Engineer: How does a binder grip a site where an exposed tryptophan and a few aliphatic side chains sit among charged and polar groups that water already satisfies? The target is a DUF4174 domain-containing protein from Rhodobacterales.

The target sequence is: MFRTAALAGLVMLAAPVAHAAEEAPELPIIEAGEHTLSEFKWEARPLVIFADSPNDPRYLEQLAFIADRPEPLIERDVVVITDTDPDNLSPIRKELRPRDFMIVLIGKDGQKYLRKPFPWEVRELTRSIDKMPVRLQEVQDQRLVR

The starting minibinder is: MSDRERANFLFREIEEKYEENKQLIDITIVYKDAQEAMKKLEKGEASPKEVVSQLEKILRYVKRRLRKYEASQ

Backbone model:
């Protein structure tokens, strides 16, 4: 579960009548560090971004795509996980075993649905998420369809 | 309550929600994941604490989904 403190400034106008006390969402972007993928099962959809350096142009391009259009990813419960240090073998890097730049998109069920050695635009990422069985069911209920 | 007892309690609650909602494919998928976690617990392939953590995430997902599903009816 993640939280953002950035929400406080806008809530001031709504005082204590702010609807759900749940925070206005930001797209979580975290470093792999000591995290494991199992932490995110049934909580979020990891988009893992690997590079051999934080200066890799493909890494920077992927981050720029995400920064330009974060809302569709937030809606789909995406957490972005970055790992730009191949010499520090994080648990996530050990599990996914990337080479060079790579993105991996993982469903709430822990399945690895997409693995690409080049950046993908947010539209392509959301199209992939929207084909996942869990996501299909979530969307069906939101449209009040049985 | 021990972690093993807690895992059993959580699994039964997940199972009840599954039995009531078999038509929801994501509930069926998450229930299978809960069954696998309990199988690993039985085999000693996962510790009780690890299984409790997994089942708590599963139950949170199930509750969020059913809350949204019921609101959409």
């Amino acid at each position: 579960m993640f939280r953002t403190a950035a929400l406080a400034g806008l809530v001031m106008l709504a005082a204590p009548v702010a609807h759900a006390a749940e925070e206005a969402p930001e797209l979580p972007i975290i470093e792999a560090g000591e995290h494991t993928l199992s932490e995110f099962k049934w909580e979020a959809r990891p988009l893992v971004i690997f590079a051999d350096s934080p200066n890799d142009p493909r890494y920077l391009e992927q981050l720029a795509f995400i920064a330009d259009r974060p809302e569709p990813l937030i809606e789909r419960d995406v957490v972005v996980i970055t790992d730009t240090d191949p010499d520090n073998l994080s648990p996530i890097r050990k599990e996914l075993r990337p080479r060079d730049f790579m993105i991996v998109l993982i469903g709430k069920d822990g399945q690895k649905y997409l693995r690409k050695p080049f950046p993908w635009e947010v539209r392509e990422l959301t199209r992939s998420i929207d084909k996942m069985p869990v996501r299909l069911q979530e969307v069906q209920d939101q449209r009040l369809v049985r | 309550m021990s972690d093993r007892e807690r895992a059993n309690f959580l699994f039964r609650e997940i199972e009840e929600k599954y039995e009531e909602n078999k038509q929801l494919i994501d509930i069926t998928i998450v229930y299978k994941d809960a069954q696998e976690a309990m199988k690993k617990l039985e085999k000693g392939e996962a510790s009780p604490k690890e299984v409790v953590s997994q089942l708590e995430k599963i139950l949170r997902y199930v509750k969020r989904r059913l809350r949204k599903y019921e609101a959409s009816q």

Analyst: It has to cover the nonpolar surface while finding partners for the polar groups it buries. Every structure and change in binding here is predicted rather than measured.

Engineer: Is binding impaired by mutating the binder's Tyr61 to His, in helix 3?

Analyst: Yes, predicted binding is severely impaired. Tyr61 lies against the target's Trp42, Lys108 and Val134 and hydrogen bonds to its Glu138. With histidine there is no reliable bound arrangement, perhaps because the smaller ring cannot provide both packing and reach.

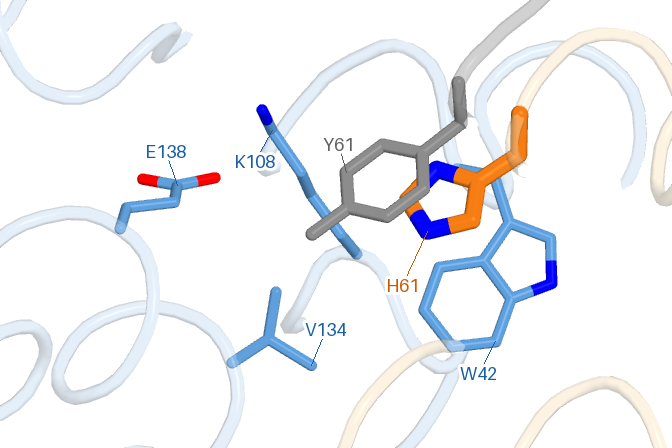
Tyr61 to His, with the old side chain gray, the new one orange, and target Trp42, Lys108, Val134 and Glu138 blue. The close-ups each come from a single predicted structure, whose polar contacts are dashed; the text goes by what most predictions agree on, which may be fewer bonds.

Engineer: Does combining Arg64 to Phe, Arg65 to Pro and Gln73 to His cost us anything?

Analyst: Yes, much predicted binding is lost, and the binder's placement becomes uncertain. In helix 3, Arg64 normally hydrogen bonds to the backbone of target Trp42 and Arg65 pairs with target Asp141, while terminal Gln73 only grazes target Arg146. Proline may also distort the helix, but the effects cannot be separated.

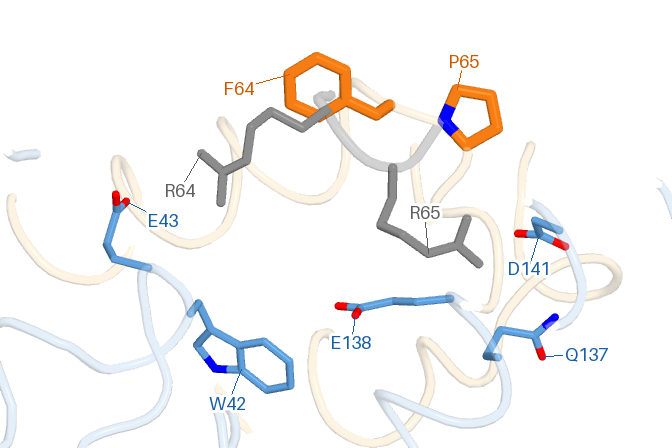
Arg64 to Phe and Arg65 to Pro, laid onto the earlier pose near target Trp42, Glu43 and Asp141.

Engineer: Is binding gained or reduced with Arg60 to Met?

Analyst: Reduced, the prediction says. Arg60 in helix 3 forms a salt bridge with target Glu43, whereas neutral methionine finds no lasting partner. The binder's Lys57 also loses its hydrogen bond to the backbone of target Ser38.

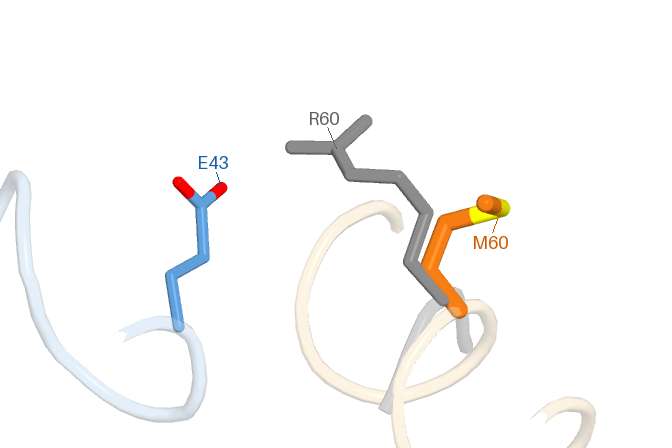
Arg60 to Met beside target Glu43.

Engineer: What is the expected outcome of Asp26 to Phe, Arg65 to His and Tyr69 to His?

Analyst: Probably greatly diminished binding. In helix 2, position 26 trades packing against target Val134 and Gln137 for a backbone hydrogen bond to target Asp141. In helix 3, His65 and His69 rest on target Glu138 and Val145, giving up a salt bridge and packing with that same aspartate. No single mutation can be blamed.

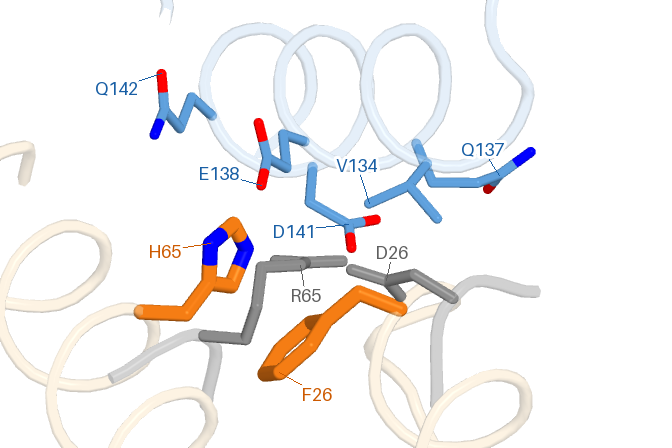
Arg65 to His and Asp26 to Phe near target Val134, Gln137, Glu138 and Asp141.

Engineer: I'm tempted to drop Asp26 to Ser from the panel. Would that mean missing a better binder?

Analyst: Yes, keep it; it is predicted to bind far better. Where aspartate only leans on target Val134 and Gln137, serine sits against target Gln137 and Glu138 and hydrogen bonds to target Asp141 through both backbone and side chain. The backbone of binder Ile25 also switches from Gln137 to Asp141. A small, neutral residue plausibly approaches this acidic helix more easily. This becomes the best design so far.

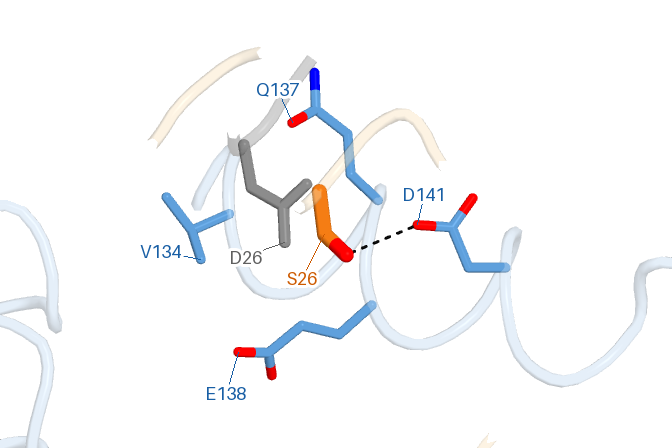
Asp26 to Ser with target Val134, Gln137, Glu138 and Asp141.

Engineer: On that background, can you tell me whether Tyr61 to Phe damages the interface?

Analyst: Yes, binding likely suffers badly. Tyr61 now touches the target's Trp42, Lys108 and Glu138, still hydrogen bonding to the glutamate, and phenylalanine yields no dependable complex. Only the hydroxyl is removed, which suggests that its hydrogen bond matters.

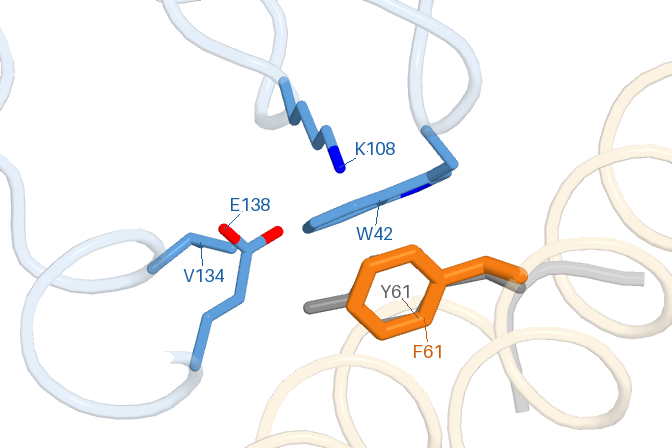
Tyr61 to Phe among target Trp42, Lys108, Val134 and Glu138.

Engineer: Is binding impaired by Tyr61 to Gln?

Analyst: Yes, heavily in the prediction, with no settled docking. Glutamine can donate a hydrogen bond, but it is shorter and has no ring to lay against target Trp42, so polarity alone seems insufficient.

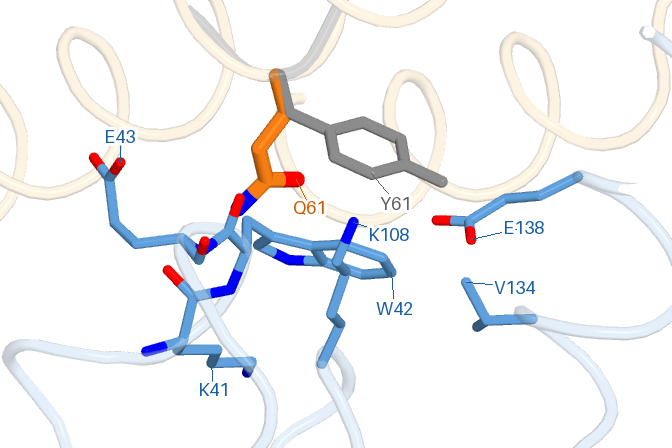
Tyr61 to Gln, laid onto the earlier pose near target Trp42, Lys108 and Glu138.

Engineer: Does Asp33 to Trp, in helix 2, cost us anything?

Analyst: Yes, a large loss of binding is expected. Asp33 makes a salt bridge with target Lys41 and a hydrogen bond to target Trp42. Tryptophan presses against both, and against target Asp109, but makes neither polar bond. New salt bridges from the binder's Arg65 and Lys68 do not rescue it; its bulk may shift how the binder sits.

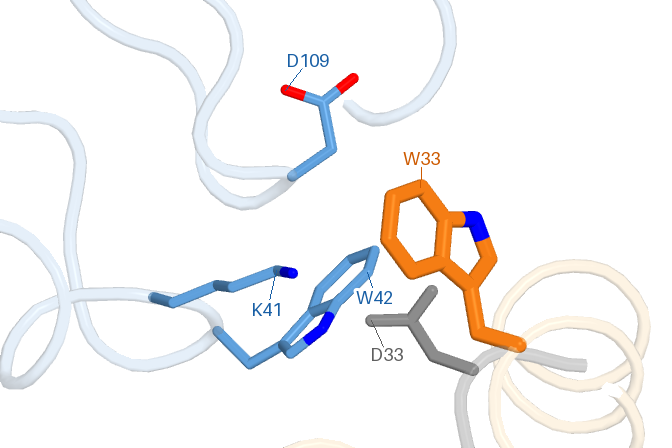
Asp33 to Trp with target Lys41, Trp42 and Asp109.

Engineer: Is binding gained or reduced with Val30 to Ala?

Analyst: Gained, as modelled. Either residue meets target Trp42 from helix 2, but with alanine the binder's Ile29 also reaches target Pro133 and Val134, and its Ile25 reaches target Gln140. The smaller side chain may let the helix settle closer, although binder Tyr61 stops packing against target Glu138. Ala30 joins Ser26 in the best design so far.

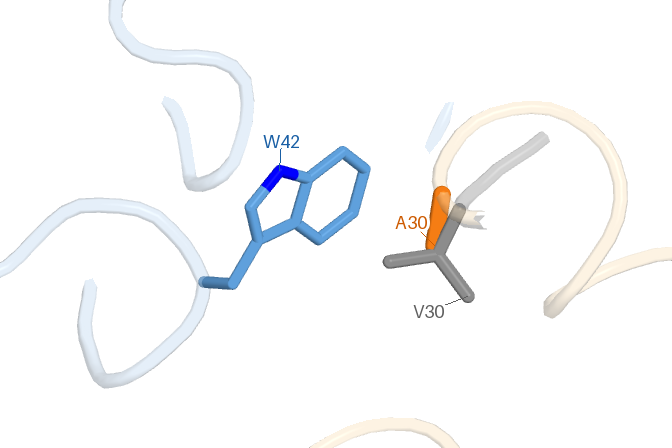
Val30 to Ala beside target Trp42.

Engineer: What should we expect from Arg65 to Gln?

Analyst: Probably about unchanged binding. At this stage Arg65 lies along target Glu138 and hydrogen bonds to its backbone. Glutamine only brushes that residue, while binder Tyr61 regains packing against it, which may compensate. The mutation is not carried forward.

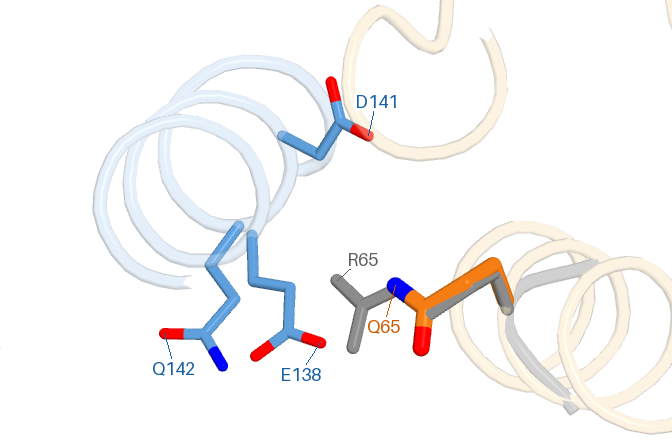
Arg65 to Gln near target Glu138, Asp141 and Gln142.

Engineer: If I skip Tyr61 to His on this newer background, do I miss a better binder?

Analyst: No, drop it; computed binding declines steeply. Histidine still meets target Trp42, but loses tyrosine's contact with target Lys108 and its hydrogen bond to target Glu138. Touching the tryptophan is apparently not enough.

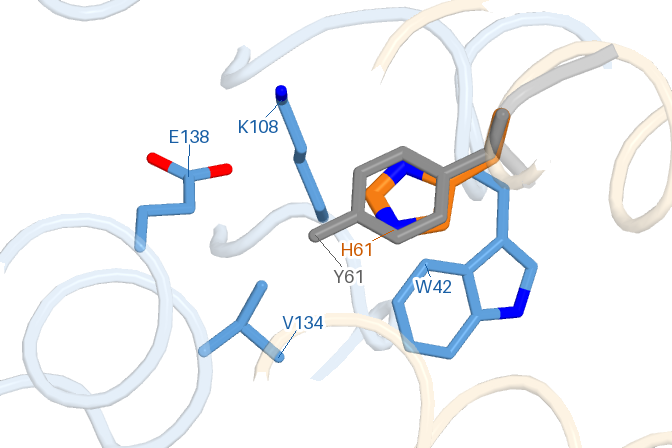
Tyr61 to His with target Trp42, Lys108, Val134 and Glu138.

Engineer: Can you tell me whether Ile25 to Gly, Lys57 to Arg and Ile58 to Ala together damage the interface?

Analyst: No, they are predicted to benefit binding. In helix 3, Arg57 keeps lysine's hydrogen bond to the backbone of target Ser38 and adds one to that of target Lys41, as suits a side chain with several donors. Ala58 still meets target Trp42. Gly25 gives up packing against target Gln137 and Gln140 but retains its backbone bond to target Asp141, and the binder's Gln23 and Gln73 pick up target Leu144. The credit belongs to the set, and all three enter the best design so far.

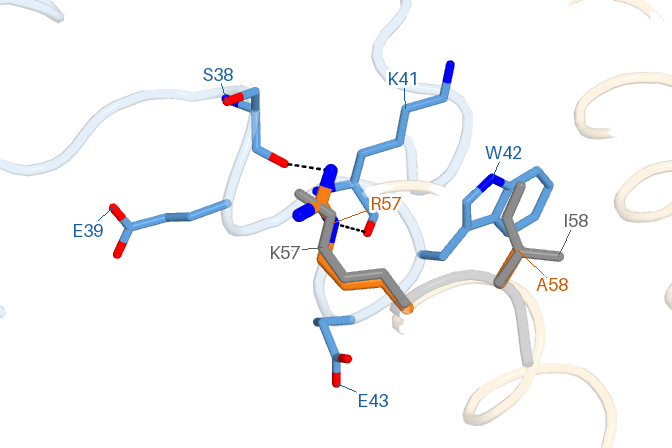
Lys57 to Arg and Ile58 to Ala near target Ser38, Lys41, Trp42 and Glu43.

Engineer: Is binding impaired by Gly25 to His, Arg57 to Lys and Tyr61 to Leu?

Analyst: Yes, predicted binding falls sharply, and no trustworthy complex emerges. Leucine cannot replace tyrosine's hydrogen bond to target Glu138, which fits the other substitutions there. However, the residues bonding to target Asp141, Ser38 and Lys41 change too and may contribute.

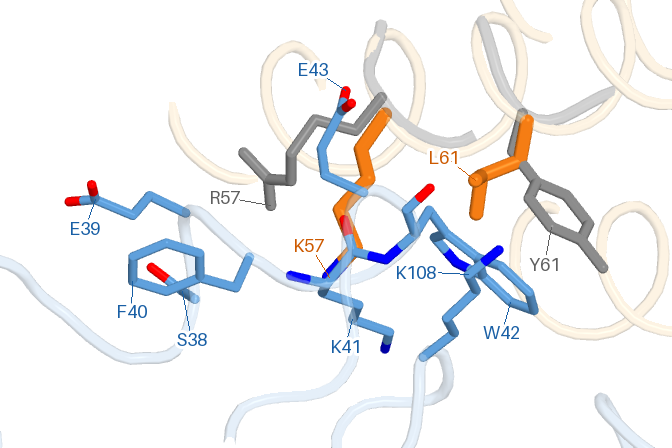
Arg57 to Lys and Tyr61 to Leu, laid onto the earlier pose near target Ser38, Lys41, Trp42 and Lys108.

Engineer: Do Gln23 to Ile, Arg57 to Gln and Ala58 to Trp cost us anything?

Analyst: Yes, binding is lost in the model. Gln57 preserves arginine's contacts, but loop residue 23 now hardly reaches target Leu144, and Trp58, despite its size, only skims target Trp42. Binder Arg65 also ends up near the like-charged target Lys108. Bulk at 58 may unseat the helix, though that is not isolated.

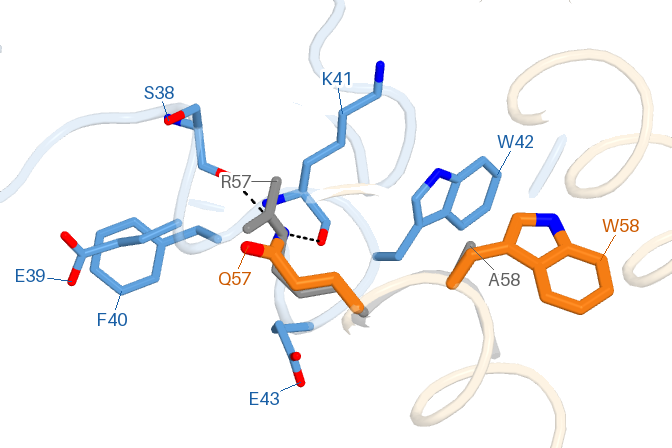
Arg57 to Gln and Ala58 to Trp near target Ser38, Lys41, Trp42 and Glu43.

Engineer: Is binding gained or reduced with Ser26 to Lys?

Analyst: Greatly reduced, by prediction. Lysine rests against target Asp141 but loses serine's hydrogen bonds to it and the packing against target Gln137 and Glu138. A positive charge looks attractive beside these acids, yet a close fit seems to matter more.

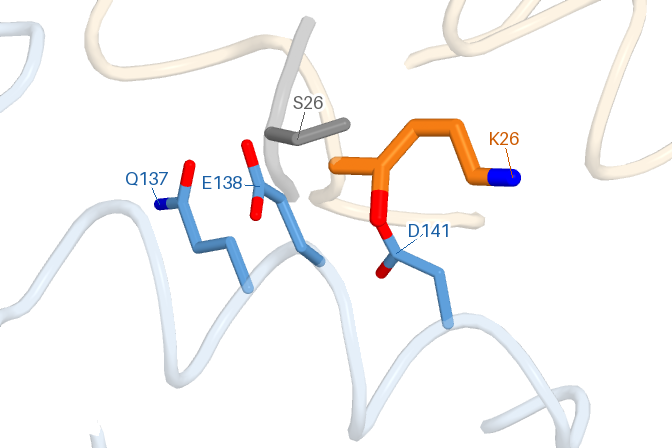
Ser26 to Lys with target Gln137, Glu138 and Asp141.

Engineer: What is the expected outcome of Arg60 to Phe?

Analyst: Probably much weaker binding, with no well-defined bound position. An aromatic ring cannot replace arginine's salt bridge to target Glu43. Together with the methionine variant, this points to a need for positive charge.

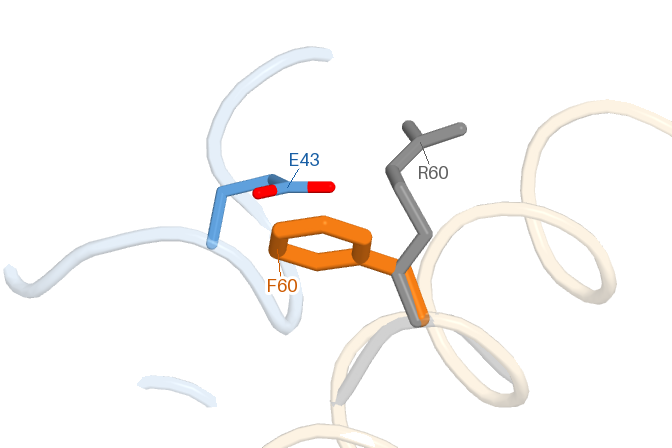
Arg60 to Phe, laid onto the earlier pose beside target Glu43.

Engineer: I'm tempted to drop the variant with Leu24 to Trp, Arg57 to Trp and Arg64 to Tyr. Would I miss a better binder?

Analyst: No, its modelled binding is far poorer. Trp24 in the loop keeps contact with target Asp141 and adds target Val145. But Trp57 merely leans on target Glu43, without arginine's bonds to the target backbone, and Tyr64 loses the links to target Trp42 and Glu43. Aromatic bulk seems a poor exchange for these polar bonds.

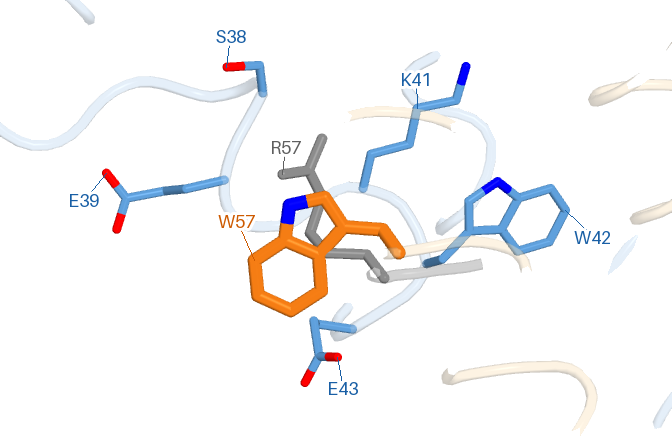
Arg57 to Trp near target Ser38, Lys41 and Glu43.

Engineer: Would you be able to tell me whether Asp33 to Gly, Ser47 to Thr and Arg64 to Lys damage the interface?

Analyst: No, binding likely holds. Gly33 abandons target Lys41 and Trp42, Lys64 leaves target Trp42 and Glu43 for a faint touch on target Asp77, and loop position 47 stays out of contact. The contacts do not explain this tolerance, though it hints that tryptophan's trouble at 33 is size. The best design so far is unchanged.

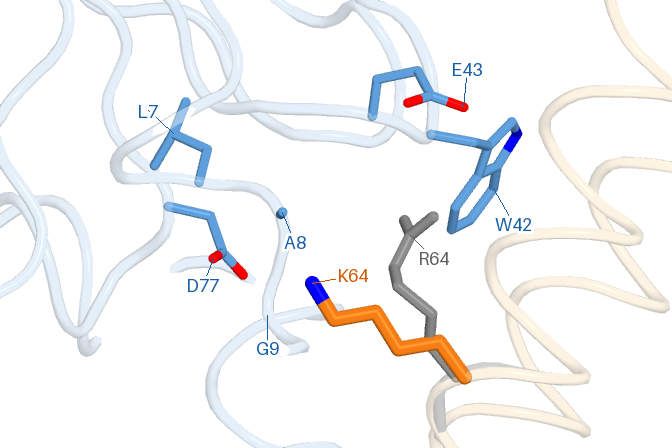
Arg64 to Lys near target Trp42, Glu43 and Asp77.

Engineer: Is binding impaired by Tyr61 to Ile?

Analyst: Yes, drastically in the prediction, leaving no convincing bound structure. Branched isoleucine offers neither a flat ring for target Trp42 and Lys108 nor a hydroxyl for target Glu138.

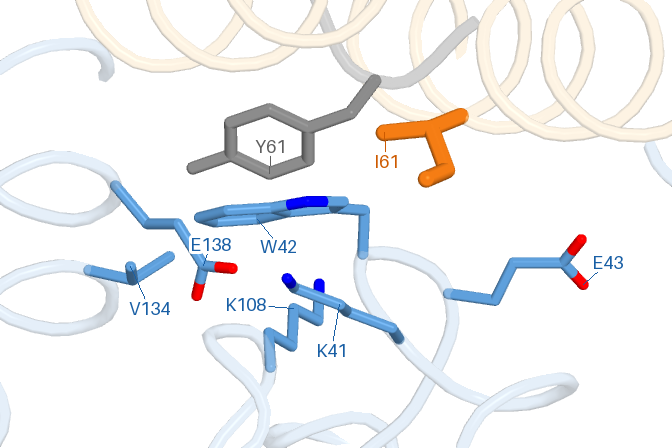
Tyr61 to Ile, laid onto the earlier pose near target Trp42, Lys108 and Glu138.

Engineer: Which design is best overall?

Analyst: The one carrying Ile25 to Gly, Asp26 to Ser, Val30 to Ala, Lys57 to Arg and Ile58 to Ala. It is predicted to bind far better than the start, with a confidently modelled interface.

Its sequence is: MSDRERANFLFREIEEKYEENKQLGSITIAYKDAQEAMKKLEKGEASPKEVVSQLERALRYVKRRLRKYEASQ

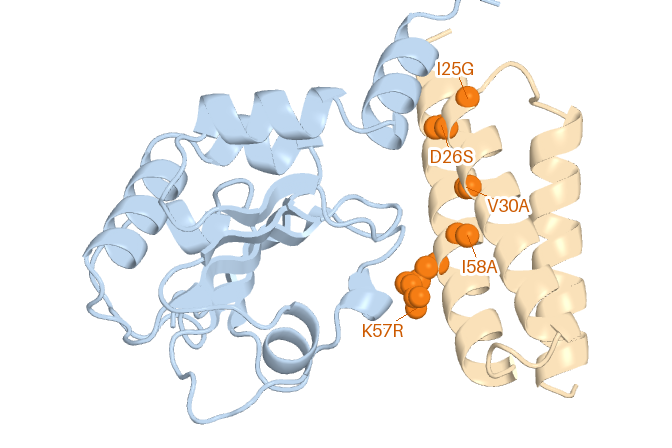
The whole final complex, with the target pale blue, the binder pale orange and side chains that differ from the start as orange spheres.

Engineer: So what does this target want from a binder?

Analyst: The predictions favor tyrosine at binder position 61, with its ring against target Trp42 and Lys108 and its hydroxyl reaching target Glu138. They favor small residues on helix 2: serine at 26 to bond with target Asp141, and alanine at 30 beside target Trp42. On helix 3, they favor Arg60 opposite target Glu43. Arg57, bonding to the target backbone, is favored as a set with Gly25 and Ala58.

Binder positions 33, 64 and 65 look more forgiving, accepting Gly33 with Lys64, or Gln65 alone. The predictions argue against replacing Tyr61, making position 60 hydrophobic, or putting large side chains at 26, 33 and possibly 58.